# Side-chain replacements in a minibinder against ribose-phosphate pyrophosphokinase

The target, from an alphaproteobacterial ribose-phosphate pyrophosphokinase: MFDPIEVRELLIGAARAGNALTYSQMLRLLGYRFTRPKMRALCKVLDSIDQDGRVAGEPDLAVLVVRQSDGLPGQGWFVARSHLAETMKGTWPLDWEGADAKAYVKLHQEQAFEYWRER

The starting minibinder, 73 residues long: SEDEADAEWQRLMRQARAVQRKIRAVQRQIARNGGAVGAALERQLERLRKQILALVAKKRKYPQFGWLAADDQ

Backbone model:
């Protein structure tokens, strides 16, 4: 089981540095090699961190954790934000691998960078 | 079980990727038309949008599996 405090501190550090991290890099920093159970556990903690952050008025941090292959979050990150499809008209991408997805991800990453740079 | 939920998540995501391939095909057609979207393409995009949102609504039952980036090292 991952320590959410440790995971959050790593994400805040990345946000302050203006960097994304890959899922493999996150696991390595937490002392693990990639396995599917560890990956599932990490993704549960990432979701929990962002839920708590929304209550606190903070930008998403899970958007800073990306696939090495294309620099985009996994499909689950987009699915988790699907409730916004009706409230943020025209911004939530229908295709999670295209230019709209890249722009959407960049926007949310930049919000996290701006928020944490001076905190 | 977690294995069964993971299998169902993967099945739903394969279906979503199939719909997204159709969306990309329509978007390529719009680009070939210089960005012009006719009524037929507009209706097709709306149908595909509804399909993707319906699949995603089903998937919310399994939030713990929705973030997996299985191909990332």
């Amino acid at each position: 089981m991952f320590d959410p405090i440790e995971v959050r501190e790593l994400l805040i550090g990345a946000a302050r540095a203006g960097n994304a991290l890959t899922y493999s890099q996150m696991l390595r920093l937490l002392g693990y090699r990639f396995t599917r159970p560890k990956m599932r556990a990490l993704c549960k903690v990432l979701d929990s961190i962002d839920q708590d952050g929304r209550v606190a008025g903070e930008p998403d941090l899970a958007v800073l954790v990306v696939r090495q292959s294309d620099g985009l979050p996994g499909q689950g990150w987009f699915v988790a934000r699907s409730h916004l499809a009706e409230t943020m008209k025209g911004t939530w991408p229908l295709d999670w691998e295209g230019a709209d997805a890249k722009a959407y991800v960049k926007l949310h990453q930049e919000q996290a960078f701006e928020y944490w740079r001076e905190r | 079980s977690e294995d069964e939920a993971d299998a169902e998540w993967q099945r739903l995501m394969r279906q979503a990727r199939a719909v997204q391939r159709k969306i990309r095909a329509v978007q390529r057609q719009i680009a070939r038309n210089g960005g012009a979207v006719g009524a037929a393409l507009e209706r097709q995009l709306e149908r595909l949008r509804k399909q993707i949102l319906a699949l995603v609504a089903k998937k919310r039952k399994y939030p713990q599996f929705g973030w997996l980036a299985a191909d990332d090292q």

The site has two parts. The binder's two helices lie against target Val79, Trp92 and the Leu94–Trp96 loop segment, while its C-terminal loop runs past target Gln75 and Gly76 and along the helix bearing target Arg36, Arg40 and Cys43. None of these binders has been made or assayed; all structures and binding effects are predictions.

Each step modifies the current lead, the best design so far.

## Step 1: Gln20Leu

Gln20Leu is predicted to destabilize the complex severely. From helix 1, Gln20 hydrogen-bonds to the backbone of target Leu94 and rests against target Asp95 and Trp96. Leucine cannot make that bond, a plausible cause, though the variant has no reliable placement to inspect.

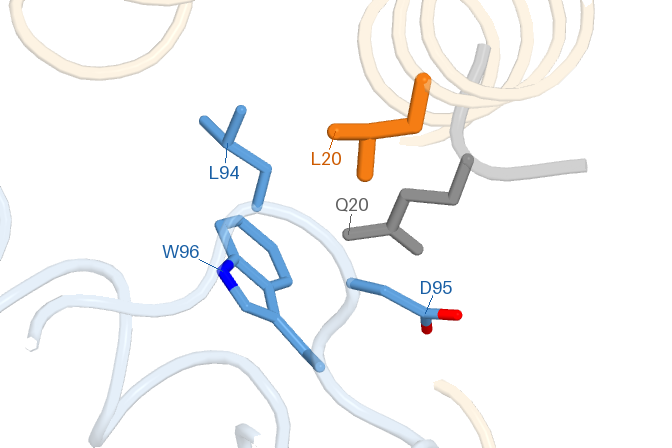
Gln20Leu near target Leu94, Asp95 and Trp96, with the old side chain gray, the new one orange and target residues blue. The close-ups each come from a single predicted structure, whose polar contacts are dashed; the text follows the consensus of the predictions, so the two can differ.

## Step 2: Ala70Pro

Ala70Pro scores level with the start and is not kept. Neither residue holds a steady contact with the target, and the binder's loop seems to tolerate proline's restricted backbone.

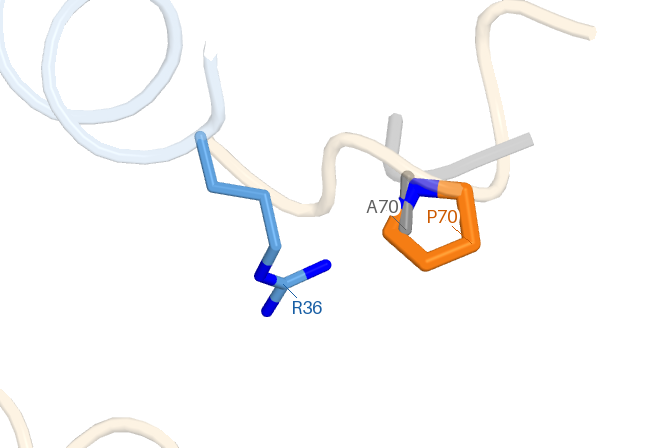
Ala70Pro, shown with target Arg36.

## Step 3: Trp9Tyr and Gly66His

Together, Trp9Tyr and Gly66His come out behind in the prediction. On helix 1, Trp9 covers target Gly76 and Val79, whereas tyrosine only grazes target Gln75. In the binder's loop, His66 keeps the backbone bond to target Gly76, adds one to target Gln75 and takes over the surface Trp9 covered. The loss cannot be assigned to either replacement.

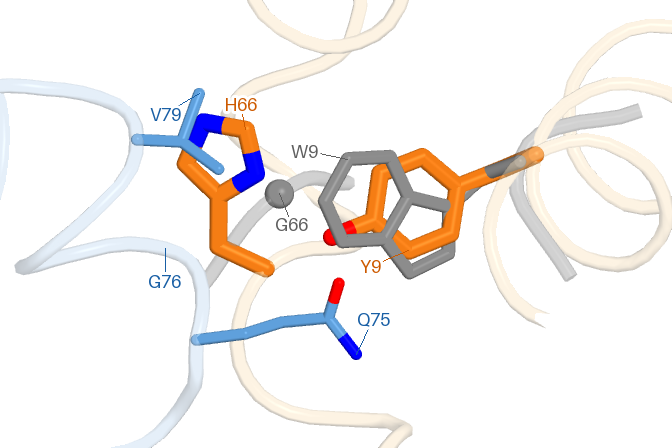
Trp9Tyr and Gly66His with target Gln75, Gly76 and Val79.

## Step 4: Gln20Val and Leu68Ile

Gln20Val with Leu68Ile scores far below the start. No dependable binding geometry emerges. Leu68, in the binder's loop, only brushes the target to begin with, so I suspect the missing Gln20 amide, as in step 1, but the pair does not isolate it.

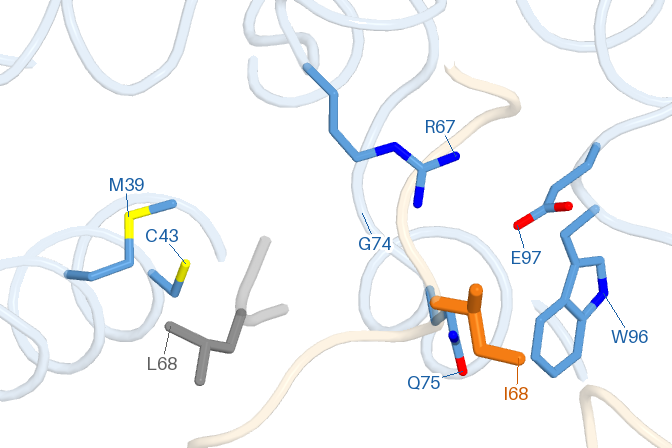
Leu68Ile laid onto the earlier pose, near target Met39, Gly74 and Gln75.

## Step 5: Asp72Gly

Asp72Gly leaves the prediction essentially unchanged, and the start remains the current lead. Near the binder's C-terminus, Asp72 only skims target Arg67, Gln68 and Ser69, so glycine probably gives up little by losing touch.

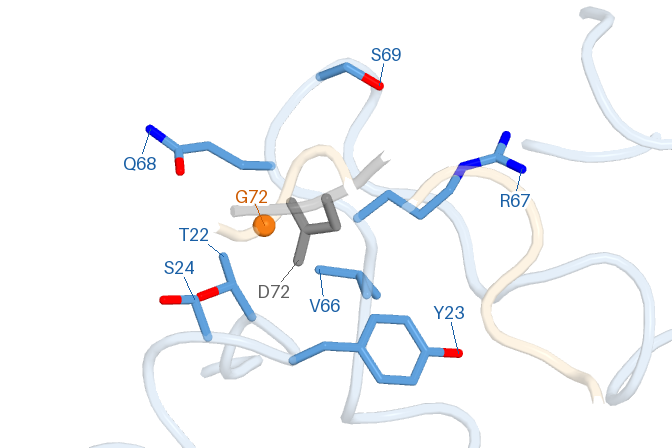
Asp72Gly with target residues including Arg67, Gln68 and Ser69.

## Step 6: Met13Val

Met13Val is predicted to stabilize the complex and becomes the current lead. Both side chains reach from helix 1 to target Gln75, but Val13 also hydrogen-bonds to it through the binder's backbone. Binder Asp6 gains a salt bridge to target Arg40, and binder Val56 trades target Ser82 for Trp92. The shorter side chain may let the helix seat better.

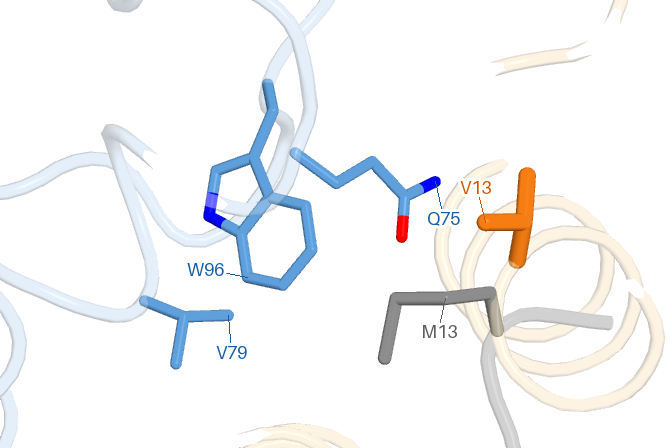
Met13Val beside target Gln75, Val79 and Trp96.

## Step 7: Arg49Lys and Leu68Pro

Arg49Lys plus Leu68Pro ties with the Val13 lead and is set aside. On helix 2, lysine leans on target Leu94 as arginine does, presumably through its aliphatic stem. Pro68 keeps target Met39 and adds Tyr23, but gains along the binder's loop may be offset by lost helix contacts, including binder Ile23 with target Leu94.

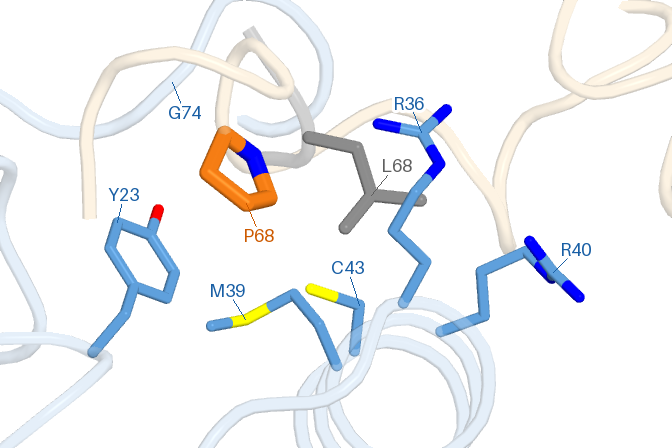
Leu68Pro among target residues including Tyr23, Met39 and Cys43.

## Step 8: Arg60Tyr

With Arg60Tyr, the design scores below the current lead. Arg60, on helix 2, hydrogen-bonds to target Ser82, while tyrosine finds no lasting partner. A rigid ring seems a poor substitute for a long, flexible donor here. The backbone bond from binder Val13 to target Gln75 also disappears.

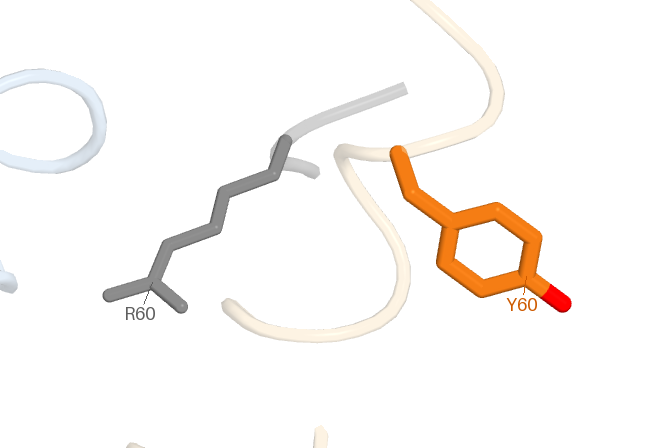
Arg60Tyr, with the old binder laid onto the new pose and no target residue near enough to draw.

## Step 9: Arg17Gln

Arg17Gln makes no appreciable difference to the prediction and is dropped. On helix 1, Arg17 pairs with target Glu97 but also sits near target Arg67. Glutamine removes both an attraction and a repulsion, which may cancel.

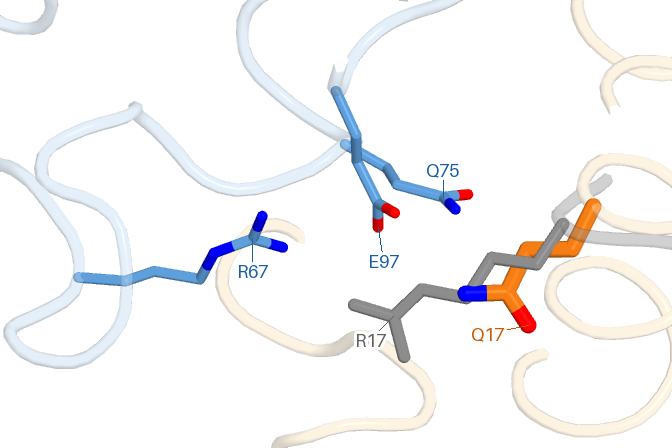
Arg17Gln with target Arg67, Gln75 and Glu97.

## Step 10: Trp67Phe

Trp67Phe comes out even, so tryptophan stays. From the binder's loop, phenylalanine still meets target Tyr23 and Cys43 but no longer Met39. A smaller aromatic ring appears sufficient for this hydrophobic patch.

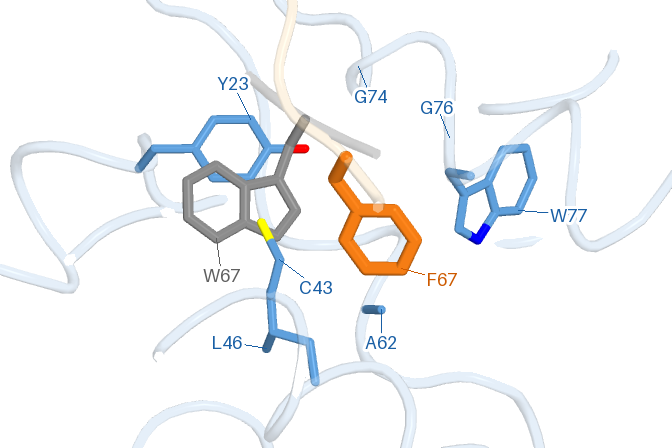
Trp67Phe with target residues including Tyr23 and Cys43.

## Step 11: Arg49Met and Asp72Leu

The combination of Arg49Met and Asp72Leu falls far behind in the prediction. In the current lead, Arg49 lies against target Leu94 and Asp72 against target Arg67. Both replacements swap a charge for a hydrophobic group, but the variant cannot be placed with confidence, so the contacts do not reveal which is responsible.

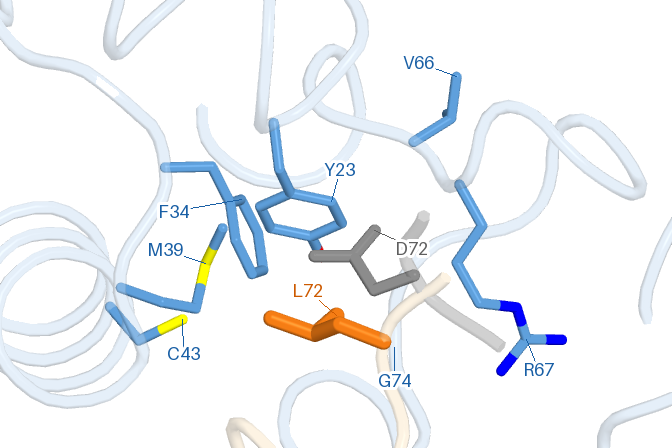
Asp72Leu with target residues including Tyr23, Val66 and Arg67.

## Step 12: Phe65Asn and Asp71Ser

Phe65Asn and Asp71Ser together score on a par with the current lead, which stands. The binder's loop gives up Phe65's packing against target Arg40 and Asp71's salt bridge to target Arg67. In possible compensation, binder Asp72 takes over that bridge, and a negative charge near target Glu97 is gone.

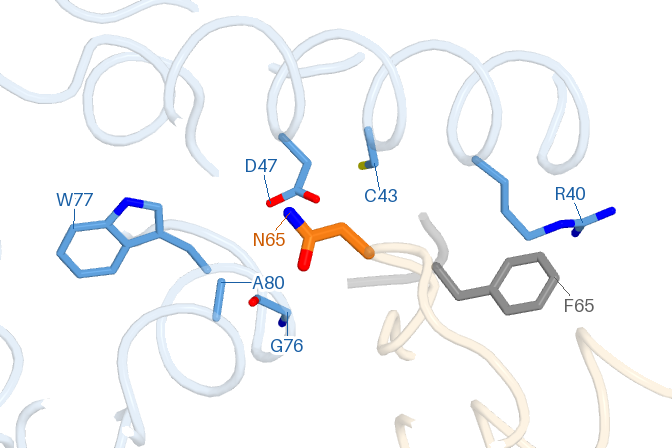
Phe65Asn near target Arg40, Cys43 and Asp47.

## Step 13: Trp9Tyr and Gln10Arg

Trp9Tyr with Gln10Arg comes out ahead in the prediction, and both are carried forward. The local contacts do not explain it: Tyr9 hardly reaches target Gln75, and Arg10 brings a like charge near target Arg36. The benefit may lie in the binder's loop, where Pro63 now meets target Asp47 and the Leu68 backbone bonds to target Gln75, although binder Val13 loses its bond there. Tyr9 also features in the losing pair of step 3, and its own effect remains unknown.

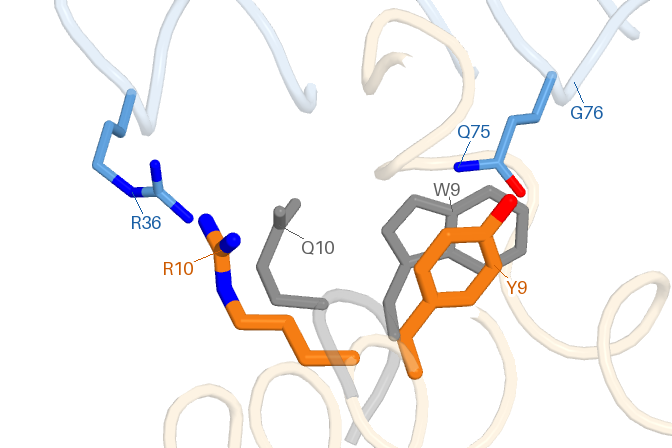
Trp9Tyr and Gln10Arg with target Arg36, Gln75 and Gly76.

## Step 14: Val13Gly

Val13Gly is predicted to destabilize the new lead's complex greatly. Val13 by now makes only glancing contact with target Gln75, yet with glycine the binder shifts, parting its Glu2 from target Arg40 and its Pro63 from target Asp47. Glycine may loosen helix 1 or remove bulk that positions it.

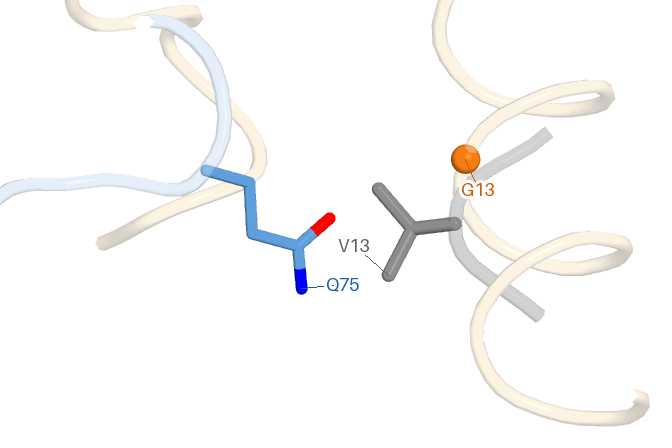
Val13Gly beside target Gln75.

## Step 15: Val56Ala

Val56Ala scores above the current lead and takes its place. On helix 2, alanine keeps target Val79 and Trp96 and adds Trp92. Binder Gln20 and Ile52 regain target Trp96, and binder Arg60 recovers its bond to target Ser82. A small, helix-favoring residue probably lets its neighbors draw closer.

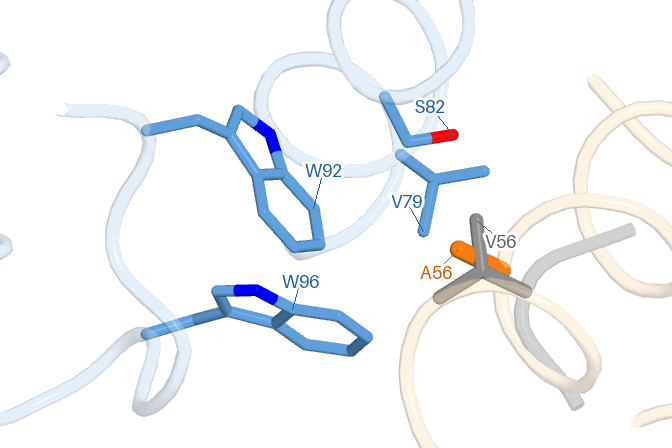
Val56Ala with target Val79, Ser82, Trp92 and Trp96.

## Step 16: Glu2Asp

Glu2Asp is neutral in the prediction and is not adopted. At the start of helix 1, the shorter acid loses its packing against target Arg40 but preserves the salt bridge, suggesting that length matters little here.

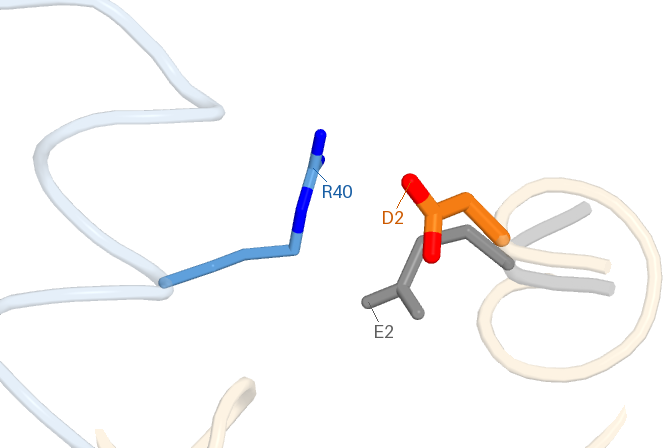
Glu2Asp beside target Arg40.

## Step 17: Ile52Leu

Ile52Leu scores about the same as the current lead, so isoleucine remains. On helix 2, leucine touches target Trp92 and Leu94 as well as Trp96. Meanwhile binder Gln20 and Arg24 lose packing against the same target loop, perhaps evening the exchange.

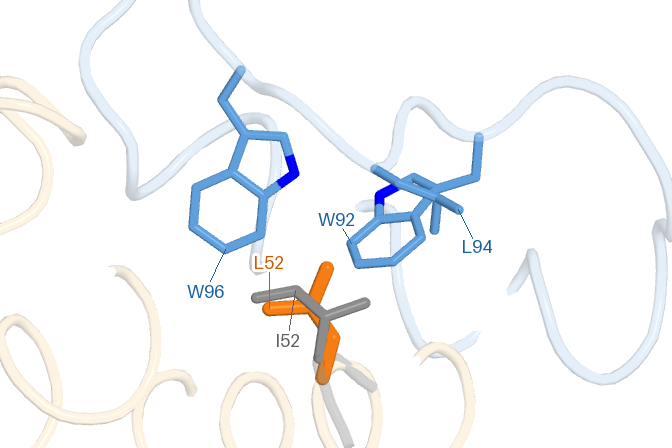
Ile52Leu with target Trp92, Leu94 and Trp96.

## Step 18: Leu68Ala

Leu68Ala comes out neither ahead nor behind and is not retained. Leu68 holds target Gln75 through backbone hydrogen bonds, whereas alanine only brushes target Arg67 and Gln75. Losing those bonds at no evident cost cautions against crediting them alone for step 13.

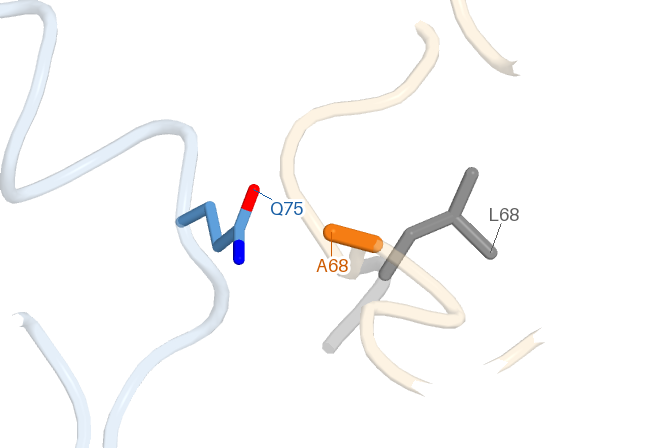
Leu68Ala beside target Gln75.

## Step 19: Gln20Trp and Arg60Gly

Gln20Trp with Arg60Gly scores far below the current lead and is discarded. Tryptophan puts a bulky ring in place of the amide that bonds to target Leu94. Glycine removes a side chain that now lies along target Val79, Ala80 and His83, bonds to target Ser82 and pairs with target Glu86. Either could be costly, and there is no trustworthy pose to examine.

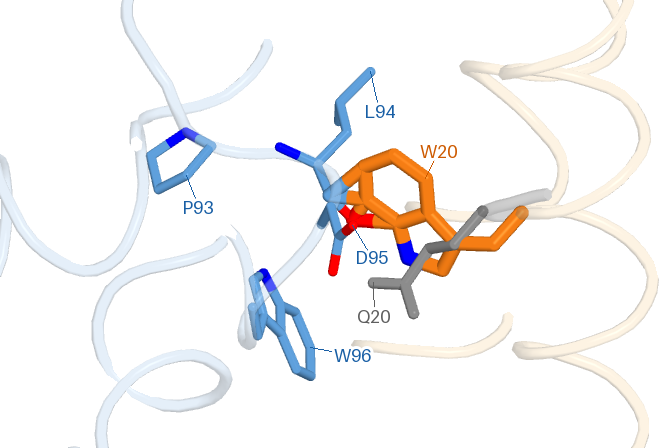
Gln20Trp with target Pro93, Leu94, Asp95 and Trp96.

## The design with Trp9Tyr, Gln10Arg, Met13Val and Val56Ala

The best design overall comes from step 15 and scores far above the start in the prediction: SEDEADAEYRRLVRQARAVQRKIRAVQRQIARNGGAVGAALERQLERLRKQILALAAKKRKYPQFGWLAADDQ

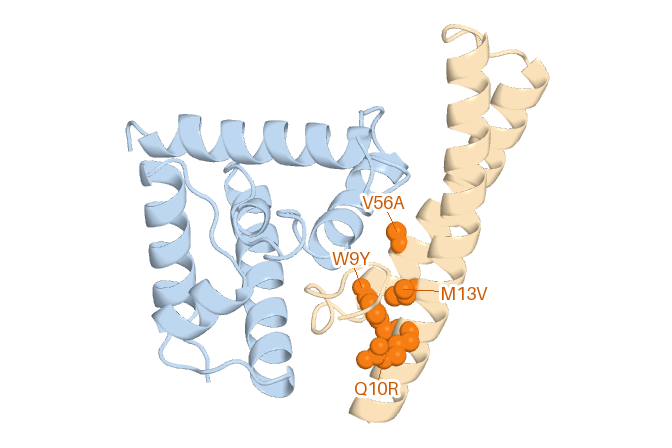
The final complex, with the target pale blue, the binder pale orange and side chains that differ from the start as orange spheres.

## What this target wants from a binder

At the target's Leu94–Trp96 segment, the predictions favor glutamine at binder position 20, bonding to the backbone; every variant lacking it falls far behind. Binder Ile23 and Arg24 flank it, though neither is varied. On helix 2, they favor a small alanine at 56 against target Val79, Trp92 and Trp96, isoleucine or leucine at 52, and arginine at 60 for target Ser82 and Glu86. Binder position 49 accepts arginine or lysine.

Near target Gln75, the predictions prefer valine at binder position 13 to methionine, and favor binder Tyr9 and Arg10 as a pair. Either acid at binder position 2 suits target Arg40, either aromatic tried at 67 suits target Tyr23 and Cys43, and the binder's tail tolerates most changes.

The predictions argue against hydrophobic residues at binder position 20, glycine at 13 and giving up Arg60, and against pairing Tyr9 with His66 or Met49 with Leu72.